Scientist: The target is bacterial small ribosomal subunit protein uS15: MSIDTSKIIEEHKRAAGDTGSPEVQVALLTARIEQLTGHFKVHKQDHHSRRGLLQMVNRRRSLLDYLKRKDNERYKALIEKLGLRR

The starting antibody Fv, numbered sequentially along each chain, is: VH: QVQLVQSGAEVKKPGASVKVSCKASGYTFTNYEINWVRQAPRQGLEWMGMIDFSDGFTRYAQKFKDRVTMTRDTSTSTVYMELSSLRSEDTAVYYCARADILGDDLELDYWGQGTLVTVSS VL: DIVMTQTPLSLSVTPGQPASISCRSSESLVTYLGRNHLYWYLHKPGQPPQLLIYLASNRESGVPDRFSGSGSGTDFTLKISRVEAEDVGVYYCMQGRRYPDTFGGGTKVEIK

The two are predicted to dock like this:
């Protein structure tokens, strides 16, 4: 199952044409993390997939930390919308 | 093998505090969070909060936010849950349970043995 | 908070017969790739809860294949194809889609 990036952008965009805001980037990473997490649970011997999962989780955390510093209310809204612990 | 070993049963008076420990072994601790779940007599399971073992980040259920504190000691691989201002309705078995933080899944795959806390006058 | 409603509250089952437990959530538990953040636990007398099913339909390692989970969105079911004496206990569903994590009220399963 492939990720529909256009649909995710539409659901999280801040304005028309927004493809790069923290909200859009975090949402796209969250979808990719879900996809890779499903792969890792099926293919447990795939150490490359676990390293890739860690890299994406760390990148998402960096973006969320940036958003929290810049606009704490947007940060709170985003983690609530996506169901993230932080 | 994965183990979560909790501290022993406690008897407390109303208004006191209790601190329950949960010692982890047999896995890479920085990849997991510890969740706390309790069960009062004749009641269901109730999630209290979590602590990320790697950096100490916590999130608490609103019901407990003003009374619970979760901490960890990385040198002993131990998590602590402290509940203050105890009431009789806090009488329960308290469980620690782990969840993998590298995915967004919240499955609680291993549980400690439980710690009975009794609050009575 | 997402409210989780389990039915029935209790089941009394003849050994070897099937059992079915329903769990309904007040909000959808499904995410982008159709993953449902719904979990089933069994709390046997004298033991901590144990994970049976994760993400609505996946059996945890070591769980017998007579246990199966199904459902999506807001409606989920745990089925036991043939109840055995060791299956006695209280079954809980849990959602992990939104904070705080919440459990259903439990379904007690016993042998008649």
């Amino acid at each position: 199952m492939s990720i529909d990036t256009s649909k995710i952008i539409e659901e999280h965009k801040r304005a028309a044409g927004d493809t790069g805001s923290p909200e859009v980037q975090v949402a796209l990473l969250t979808a990719r993390i879900e996809q890779l997490t499903g792969h890792f649970k099926v293919h447990k011997q795939d150490h490359h997939s676990r390293r890739g999962l860690l890299q994406m989780v760390n990148r998402r955390r960096s973006l969320l930390d940036y958003l929290k510093r810049k606009d704490n209310e947007r940060y709170k809204a985003l983690i609530e919308k996506l169901g993230l612990r932080r | 093998q994965v183990q979560l070993v909790q501290s022993g049963a406690e008897v407390k008076k109303p208004g006191a505090s209790v601190k329950v420990s949960c010692k982890a072994s047999g896995y890479t601790f920085t990849n997991y969070e510890i969740n706390w779940v309790r069960q009062a007599p004749r009641q269901g399971l109730e999630w209290m909060g979590m602590i990320d073992f790697s950096d100490g980040f916590t999130r608490y259920a609103q019901k407990f936010k003003d009374r619970v504190t979760m901490t960890r000691d990385t040198s002993t691989s131990t998590v602590y849950m402290e509940l203050s201002s105890l009431r009789s309705e806090d009488t329960a078995v308290y469980y620690c349970a782990r969840a993998d933080i590298l995915g967004d899944d919240l499955e609680l795959d291993y549980w400690g043995q439980g710690t009975l806390v009794t609050v009575s006058s | 908070d997402i409210v989780m409603t389990q039915t029935p509250l209790s089941l009394s089952v003849t050994p070897g017969q099937p059992a079915s437990i329903s769990c309904r959530s007040s909000e959808s538990l499904v995410t982008y790739l159709g993953r449902n953040h719904l979990y089933w636990y069994l709390h046997k007398p004298g033991q901590p809860p144990q994970l049976l099913i994760y993400l609505a339909s996946n059996r945890e390692s070591g769980v017998p294949d007579r246990f199966s989970g199904s459902g999506s969105g807001t409606d989920f079911t745990l089925k036991i194809s043939r109840v055995e004496a060791e299956d006695v206990g209280v079954y809980y569903c849990m959602q992990g889609r939104r904070y705080p994590d919440t459990f259903g009220g439990g379904t007690k399963v016993e042998i008649k």

Colleague: Every structure and outcome we discuss is computed, and none comes from a measurement.

Scientist: The first mutant is heavy D52->E, in CDR-H2, where the aspartate forms a salt bridge with target R86. What does a longer acid do?

Colleague: The predicted stability of the complex is about the same, so the starting design remains the current lead. The glutamate keeps the bridge, rests against target R86 and also pairs with target R61. Elsewhere, light Y32 loses its packing against target H12, which may offset the gain.

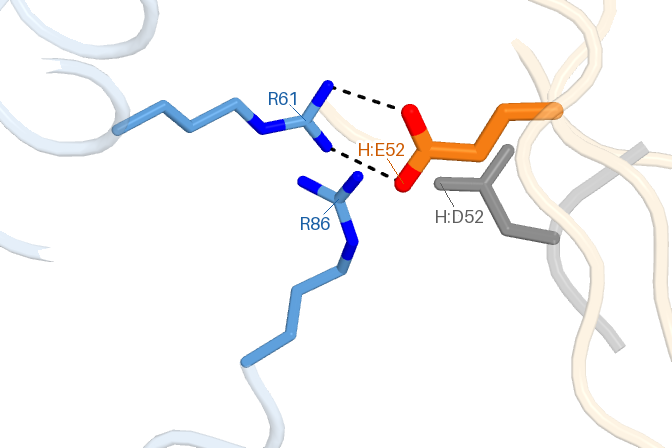
Heavy D52->E beside target R61 and R86, with the old side chain in gray, the new one in orange and target residues in blue. Dashes in these pictures mark polar contacts in a single prediction; a bond that most other predictions lack is treated as absent in the text.

Scientist: Heavy N31, in CDR-H1, only grazes target R50. How does heavy N31->F fare?

Colleague: It is predicted to be neutral and is not kept. The ring settles against target L54, but light Y99 loses its hydrogen bond and packing with target R85. A contact gained in one place seems to be paid for in another.

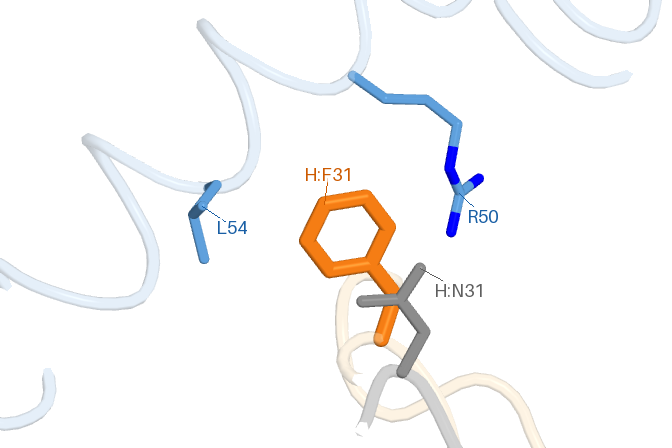
Heavy N31->F, shown with target R50 and L54.

Scientist: In CDR-L1, light L33 lies against target E34 and Q35. What happens with light L33->F?

Colleague: This mutation is predicted to stabilize the complex, and the mutant becomes the current lead. The phenylalanine fits against target I8, T30, A31 and E34, all in helices. Nearby, light T31 now meets target G83 and light Y32 hydrogen-bonds to target E11. Target R85 changes partners, losing heavy E33 and N35 while gaining a hydrogen bond with the backbone of light G96. The broad ring probably covers the nonpolar parts of these helices better than leucine does, though the surrounding rearrangement may contribute.

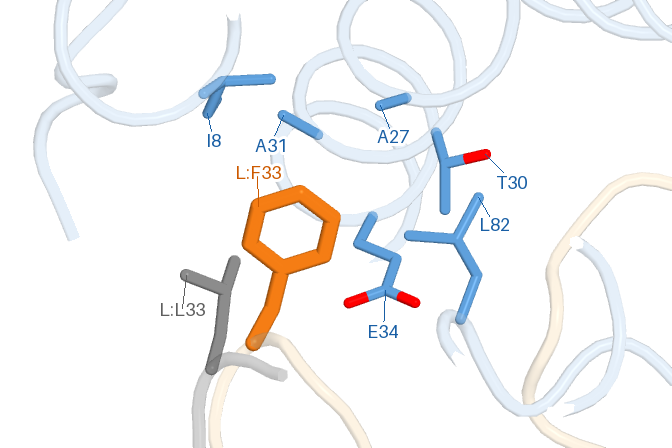
Light L33->F among target I8, A27, T30, A31, E34 and L82, with the old binder laid onto the new pose.

Scientist: Heavy D105, in CDR-H3, both touches target K41 and forms a salt bridge with it. What about heavy D105->E?

Colleague: Predicted stability hardly moves, and the current lead keeps its aspartate. The glutamate still pairs with target K41, while its packing shifts to target T37. With the charge pair preserved, the extra length apparently adds little.

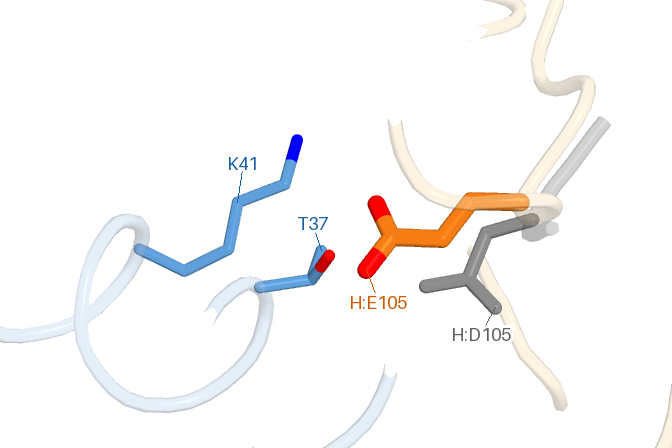
Heavy D105->E next to target T37 and K41.

Scientist: Light G96, in CDR-L3, hydrogen-bonds to target R85 through its backbone. What does light G96->R do?

Colleague: Arginine there is predicted to stabilize the complex, so it joins light F33 in the current lead. The backbone bond survives, and the new side chain lies along target R85. In CDR-L1, light T31 and F33 gain contact with target L82, and light Y32 forms a backbone-to-backbone hydrogen bond with target K81. Heavy D105 stops packing against target K41 but keeps its salt bridge.

Scientist: Doesn't that put like charges together?

Colleague: It does. Arginines can stack their flat ends, especially with an acid nearby, and light D101 pairs with target R85. The added packing, here and in CDR-L1, plausibly outweighs the repulsion.

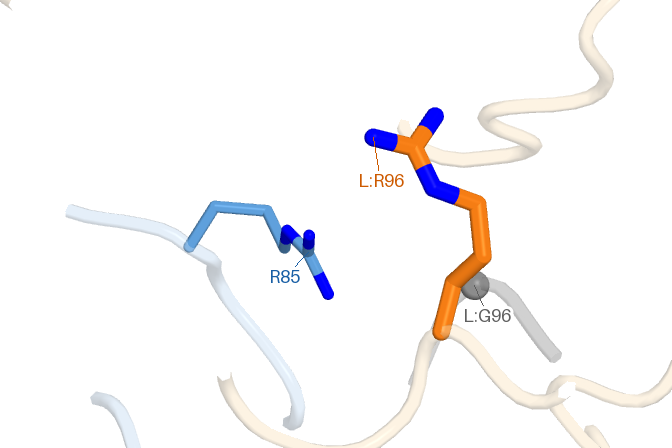
Light G96->R alongside target R85.

Scientist: Heavy F53, in CDR-H2, has no consistent contact with the target. And heavy F53->L?

Colleague: The complex is predicted to be about as stable as before, and the current lead stands. Leucine finds no lasting partner either, which probably explains the indifference. Heavy L102 slips away from target L54 at no evident cost.

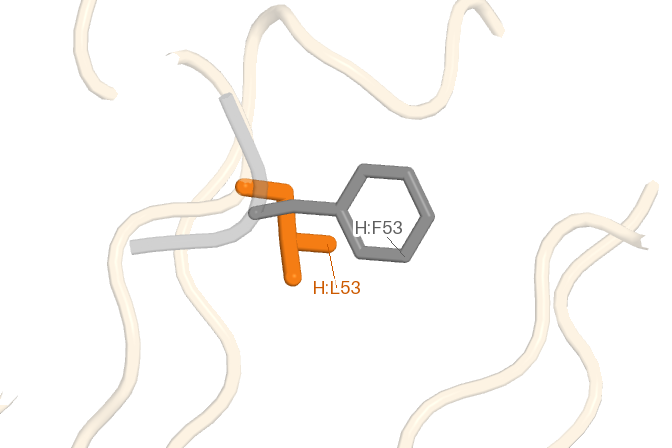
Heavy F53->L, with no target residue near enough to be drawn.

Scientist: Light F33 now sits against target I8, T30, A31, E34 and L82. What comes of light F33->I?

Colleague: That is predicted to destabilize the complex, so phenylalanine stays. Isoleucine only brushes target T30, E34 and L82, and light Y32 loses its packing with target L82. A new hydrogen bond from light Y99 to target R85 does not make up the difference. Since leucine and isoleucine both fare worse than phenylalanine, this patch seems to need the reach or flat shape of the ring as well as a hydrophobic side chain.

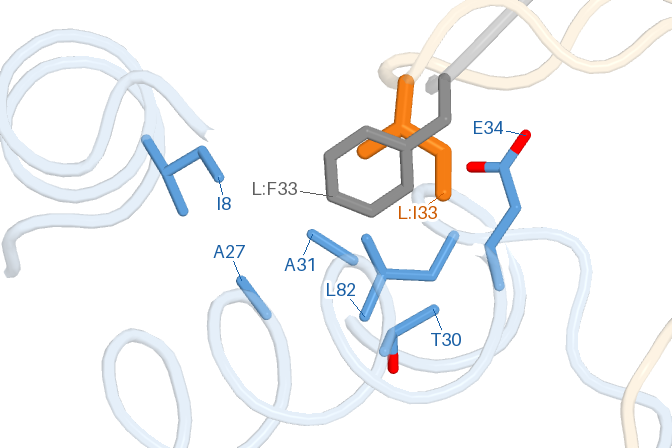
Light F33->I amid target I8, A27, T30, A31, E34 and L82.

Scientist: In the current lead, heavy N31 makes glancing contact with target L54. What is the prediction for heavy N31->D?

Colleague: Essentially no change in predicted stability, so asparagine is retained. The aspartate does form a salt bridge with target R50. Neither a ring nor an acid helps here, which suggests a peripheral position where a new contact gains little over contact with water.

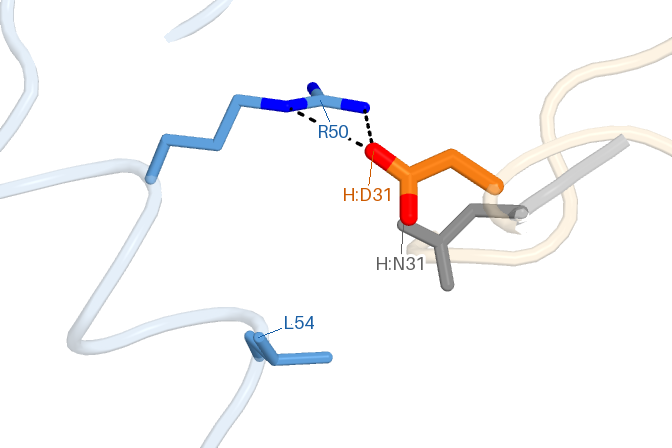
Heavy N31->D near target R50 and L54.

Scientist: Heavy I101, in CDR-H3, just reaches target V57. Suppose the mutation is heavy I101->W.

Colleague: It is predicted neither to stabilize nor to destabilize the complex, and it is left out. Tryptophan spreads over target V57 and R61, and heavy F29 comes up against target R50. The contacts don't explain why this extra packing brings no benefit.

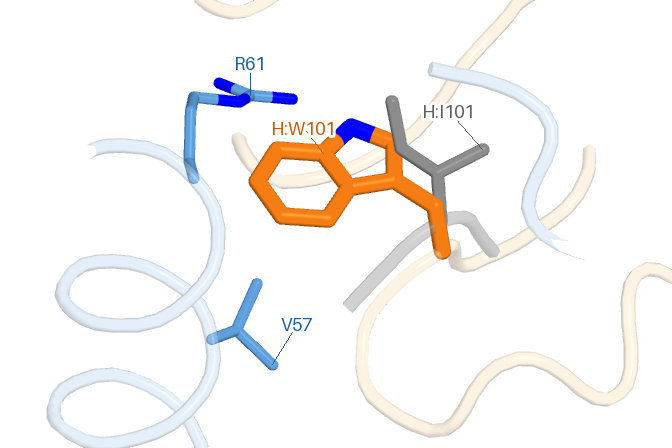
Heavy I101->W with target V57 and R61.

Scientist: Heavy D105 still has its salt bridge to target K41. How does heavy D105->L compare?

Colleague: The mutant comes out level with the current lead in predicted stability and does not replace it. Leucine gives up the bridge but leans on target T37 and K41. Meanwhile, the backbone of heavy G103 hydrogen-bonds to target T37, and light E60 pairs with target K41, as heavy E107 already does. These contacts probably compensate, making the charge at heavy 105 dispensable.

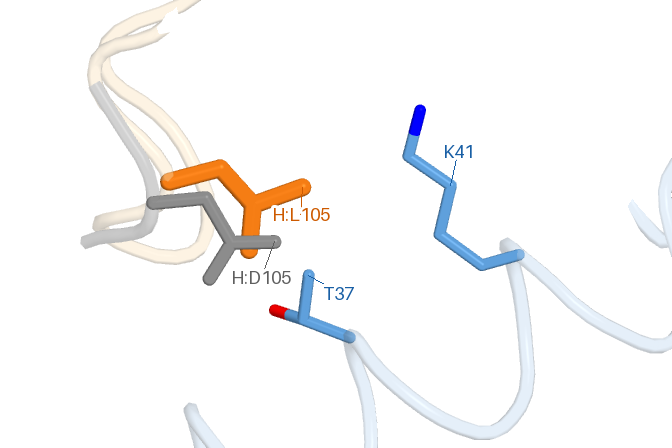
Heavy D105->L beside target T37 and K41.

Scientist: In the same loop, heavy L102 nestles against target L53, L54 and V57. What does heavy L102->V change?

Colleague: Very little in the predicted stability of the complex, so leucine remains. Valine keeps target L53 and L54 and trades target V57 for R50, while heavy D104 gains packing with target E34. This helical surface appears to accept either aliphatic side chain.

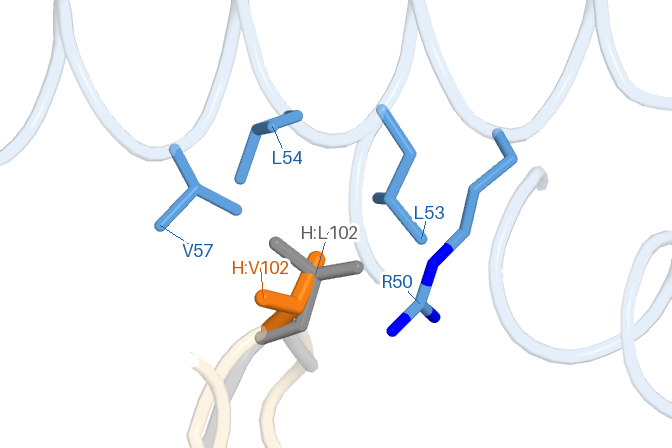
Heavy L102->V with target R50, L53, L54 and V57.

Scientist: Light R98, in CDR-L3, forms a salt bridge with target E80. How about light R98->H?

Colleague: The predicted effect is neutral, and the current lead is unchanged. Histidine hydrogen-bonds to target E80 and rests against it, which seems a fair exchange for the charge pair.

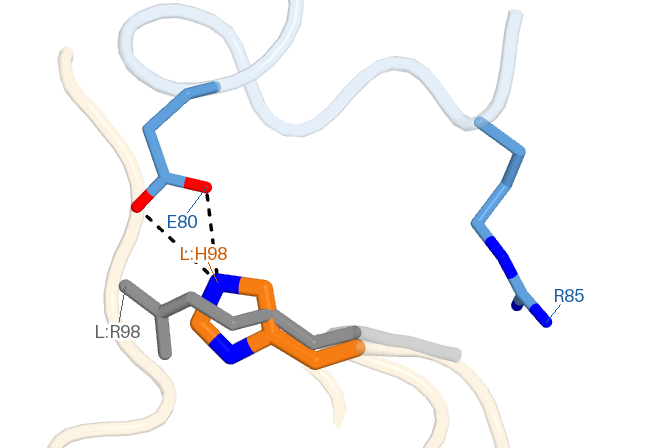
Light R98->H, shown with target E80 and R85.

Scientist: Light H37, in CDR-L1, skims target G83. What follows from light H37->L?

Colleague: Stability is predicted to stay much as it is, and the mutation is not carried forward. Leucine has the same marginal contact with target G83, so this position probably contributes little directly. Heavy D104 gains packing with target E34 and light Y99 hydrogen-bonds to target R85, without shifting the outcome.

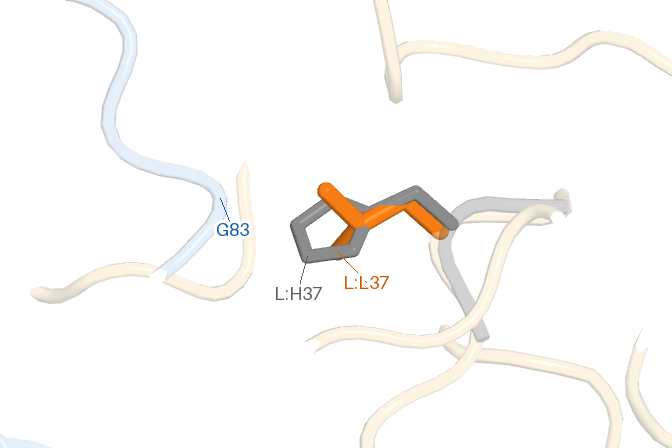
Light H37->L near target G83.

Scientist: Heavy D104, in CDR-H3, pairs with target R60 but also sits close to the negative charge of target E34. Which way does heavy D104->N go?

Colleague: Neither way: the complex is predicted to be similarly stable, and the aspartate stays. Asparagine removes both the salt bridge and the repulsion. It instead hydrogen-bonds to the backbone of target G83 and contacts target L84, so gains and losses likely cancel.

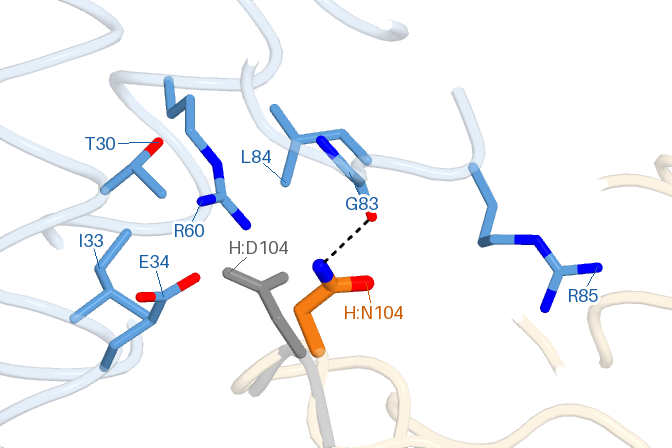
Heavy D104->N among target T30, I33, E34, R60, G83, L84 and R85.

Scientist: What about light R98->K, where the arginine pairs with target E80?

Colleague: Lysine leaves predicted stability about where it is and is not adopted. It makes the same salt bridge to target E80. Taken with the histidine mutant, this suggests that several side chains able to engage that acid serve equally well.

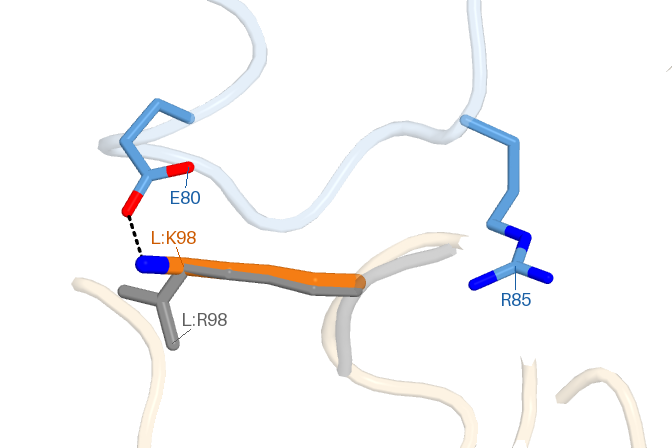
Light R98->K beside target E80 and R85.

Scientist: Which design ranks highest overall?

Colleague: The one carrying light L33->F and light G96->R. Together they are predicted to stabilize the complex greatly relative to the start. Its sequence is: VH: QVQLVQSGAEVKKPGASVKVSCKASGYTFTNYEINWVRQAPRQGLEWMGMIDFSDGFTRYAQKFKDRVTMTRDTSTSTVYMELSSLRSEDTAVYYCARADILGDDLELDYWGQGTLVTVSS VL: DIVMTQTPLSLSVTPGQPASISCRSSESLVTYFGRNHLYWYLHKPGQPPQLLIYLASNRESGVPDRFSGSGSGTDFTLKISRVEAEDVGVYYCMQRRRYPDTFGGGTKVEIK

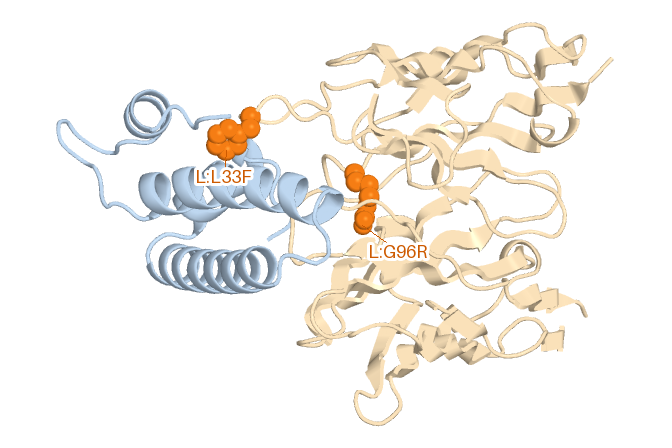
The whole final complex, with the target in pale blue, the binder in pale orange and the side chains from light L33->F and G96->R as orange spheres.

Scientist: So what does this target want from a binder?

Colleague: The clearest predicted preferences lie in the light chain. The predictions favor an aromatic ring at light 33, covering target I8, T30, A31, E34 and L82. Around it, light T31 and Y32 hold the target's K81 to G83 stretch, light Y32 also reaches target E11 and H12, and light R35 pairs with target E34. They also favor arginine over glycine at light 96, lying against target R85 together with light Y99 and heavy L106, with light D101 supplying the opposite charge.

The rest of the modelled interface is largely charge matching. Heavy D52 and D55 pair with target R86, which also rests on heavy F57. Heavy D104 meets target R60, heavy D105 and E107 meet target K41, and light R97 and R98 meet target E80. Heavy L102 adds a hydrophobic contact around target L53 and L54. Several of these positions have latitude: heavy 52 takes either acid, heavy 102 valine, heavy 104 asparagine, heavy 105 glutamate or leucine, and light 98 lysine or histidine.

Scientist: And what should a designer avoid?

Colleague: The predictions disfavor a smaller aliphatic side chain at light 33. They also caution against judging a mutation by a single contact. Added contacts at heavy 31, 52 and 101 bring no predicted gain, whereas a like charge beside target R85 is accepted when it comes with better packing.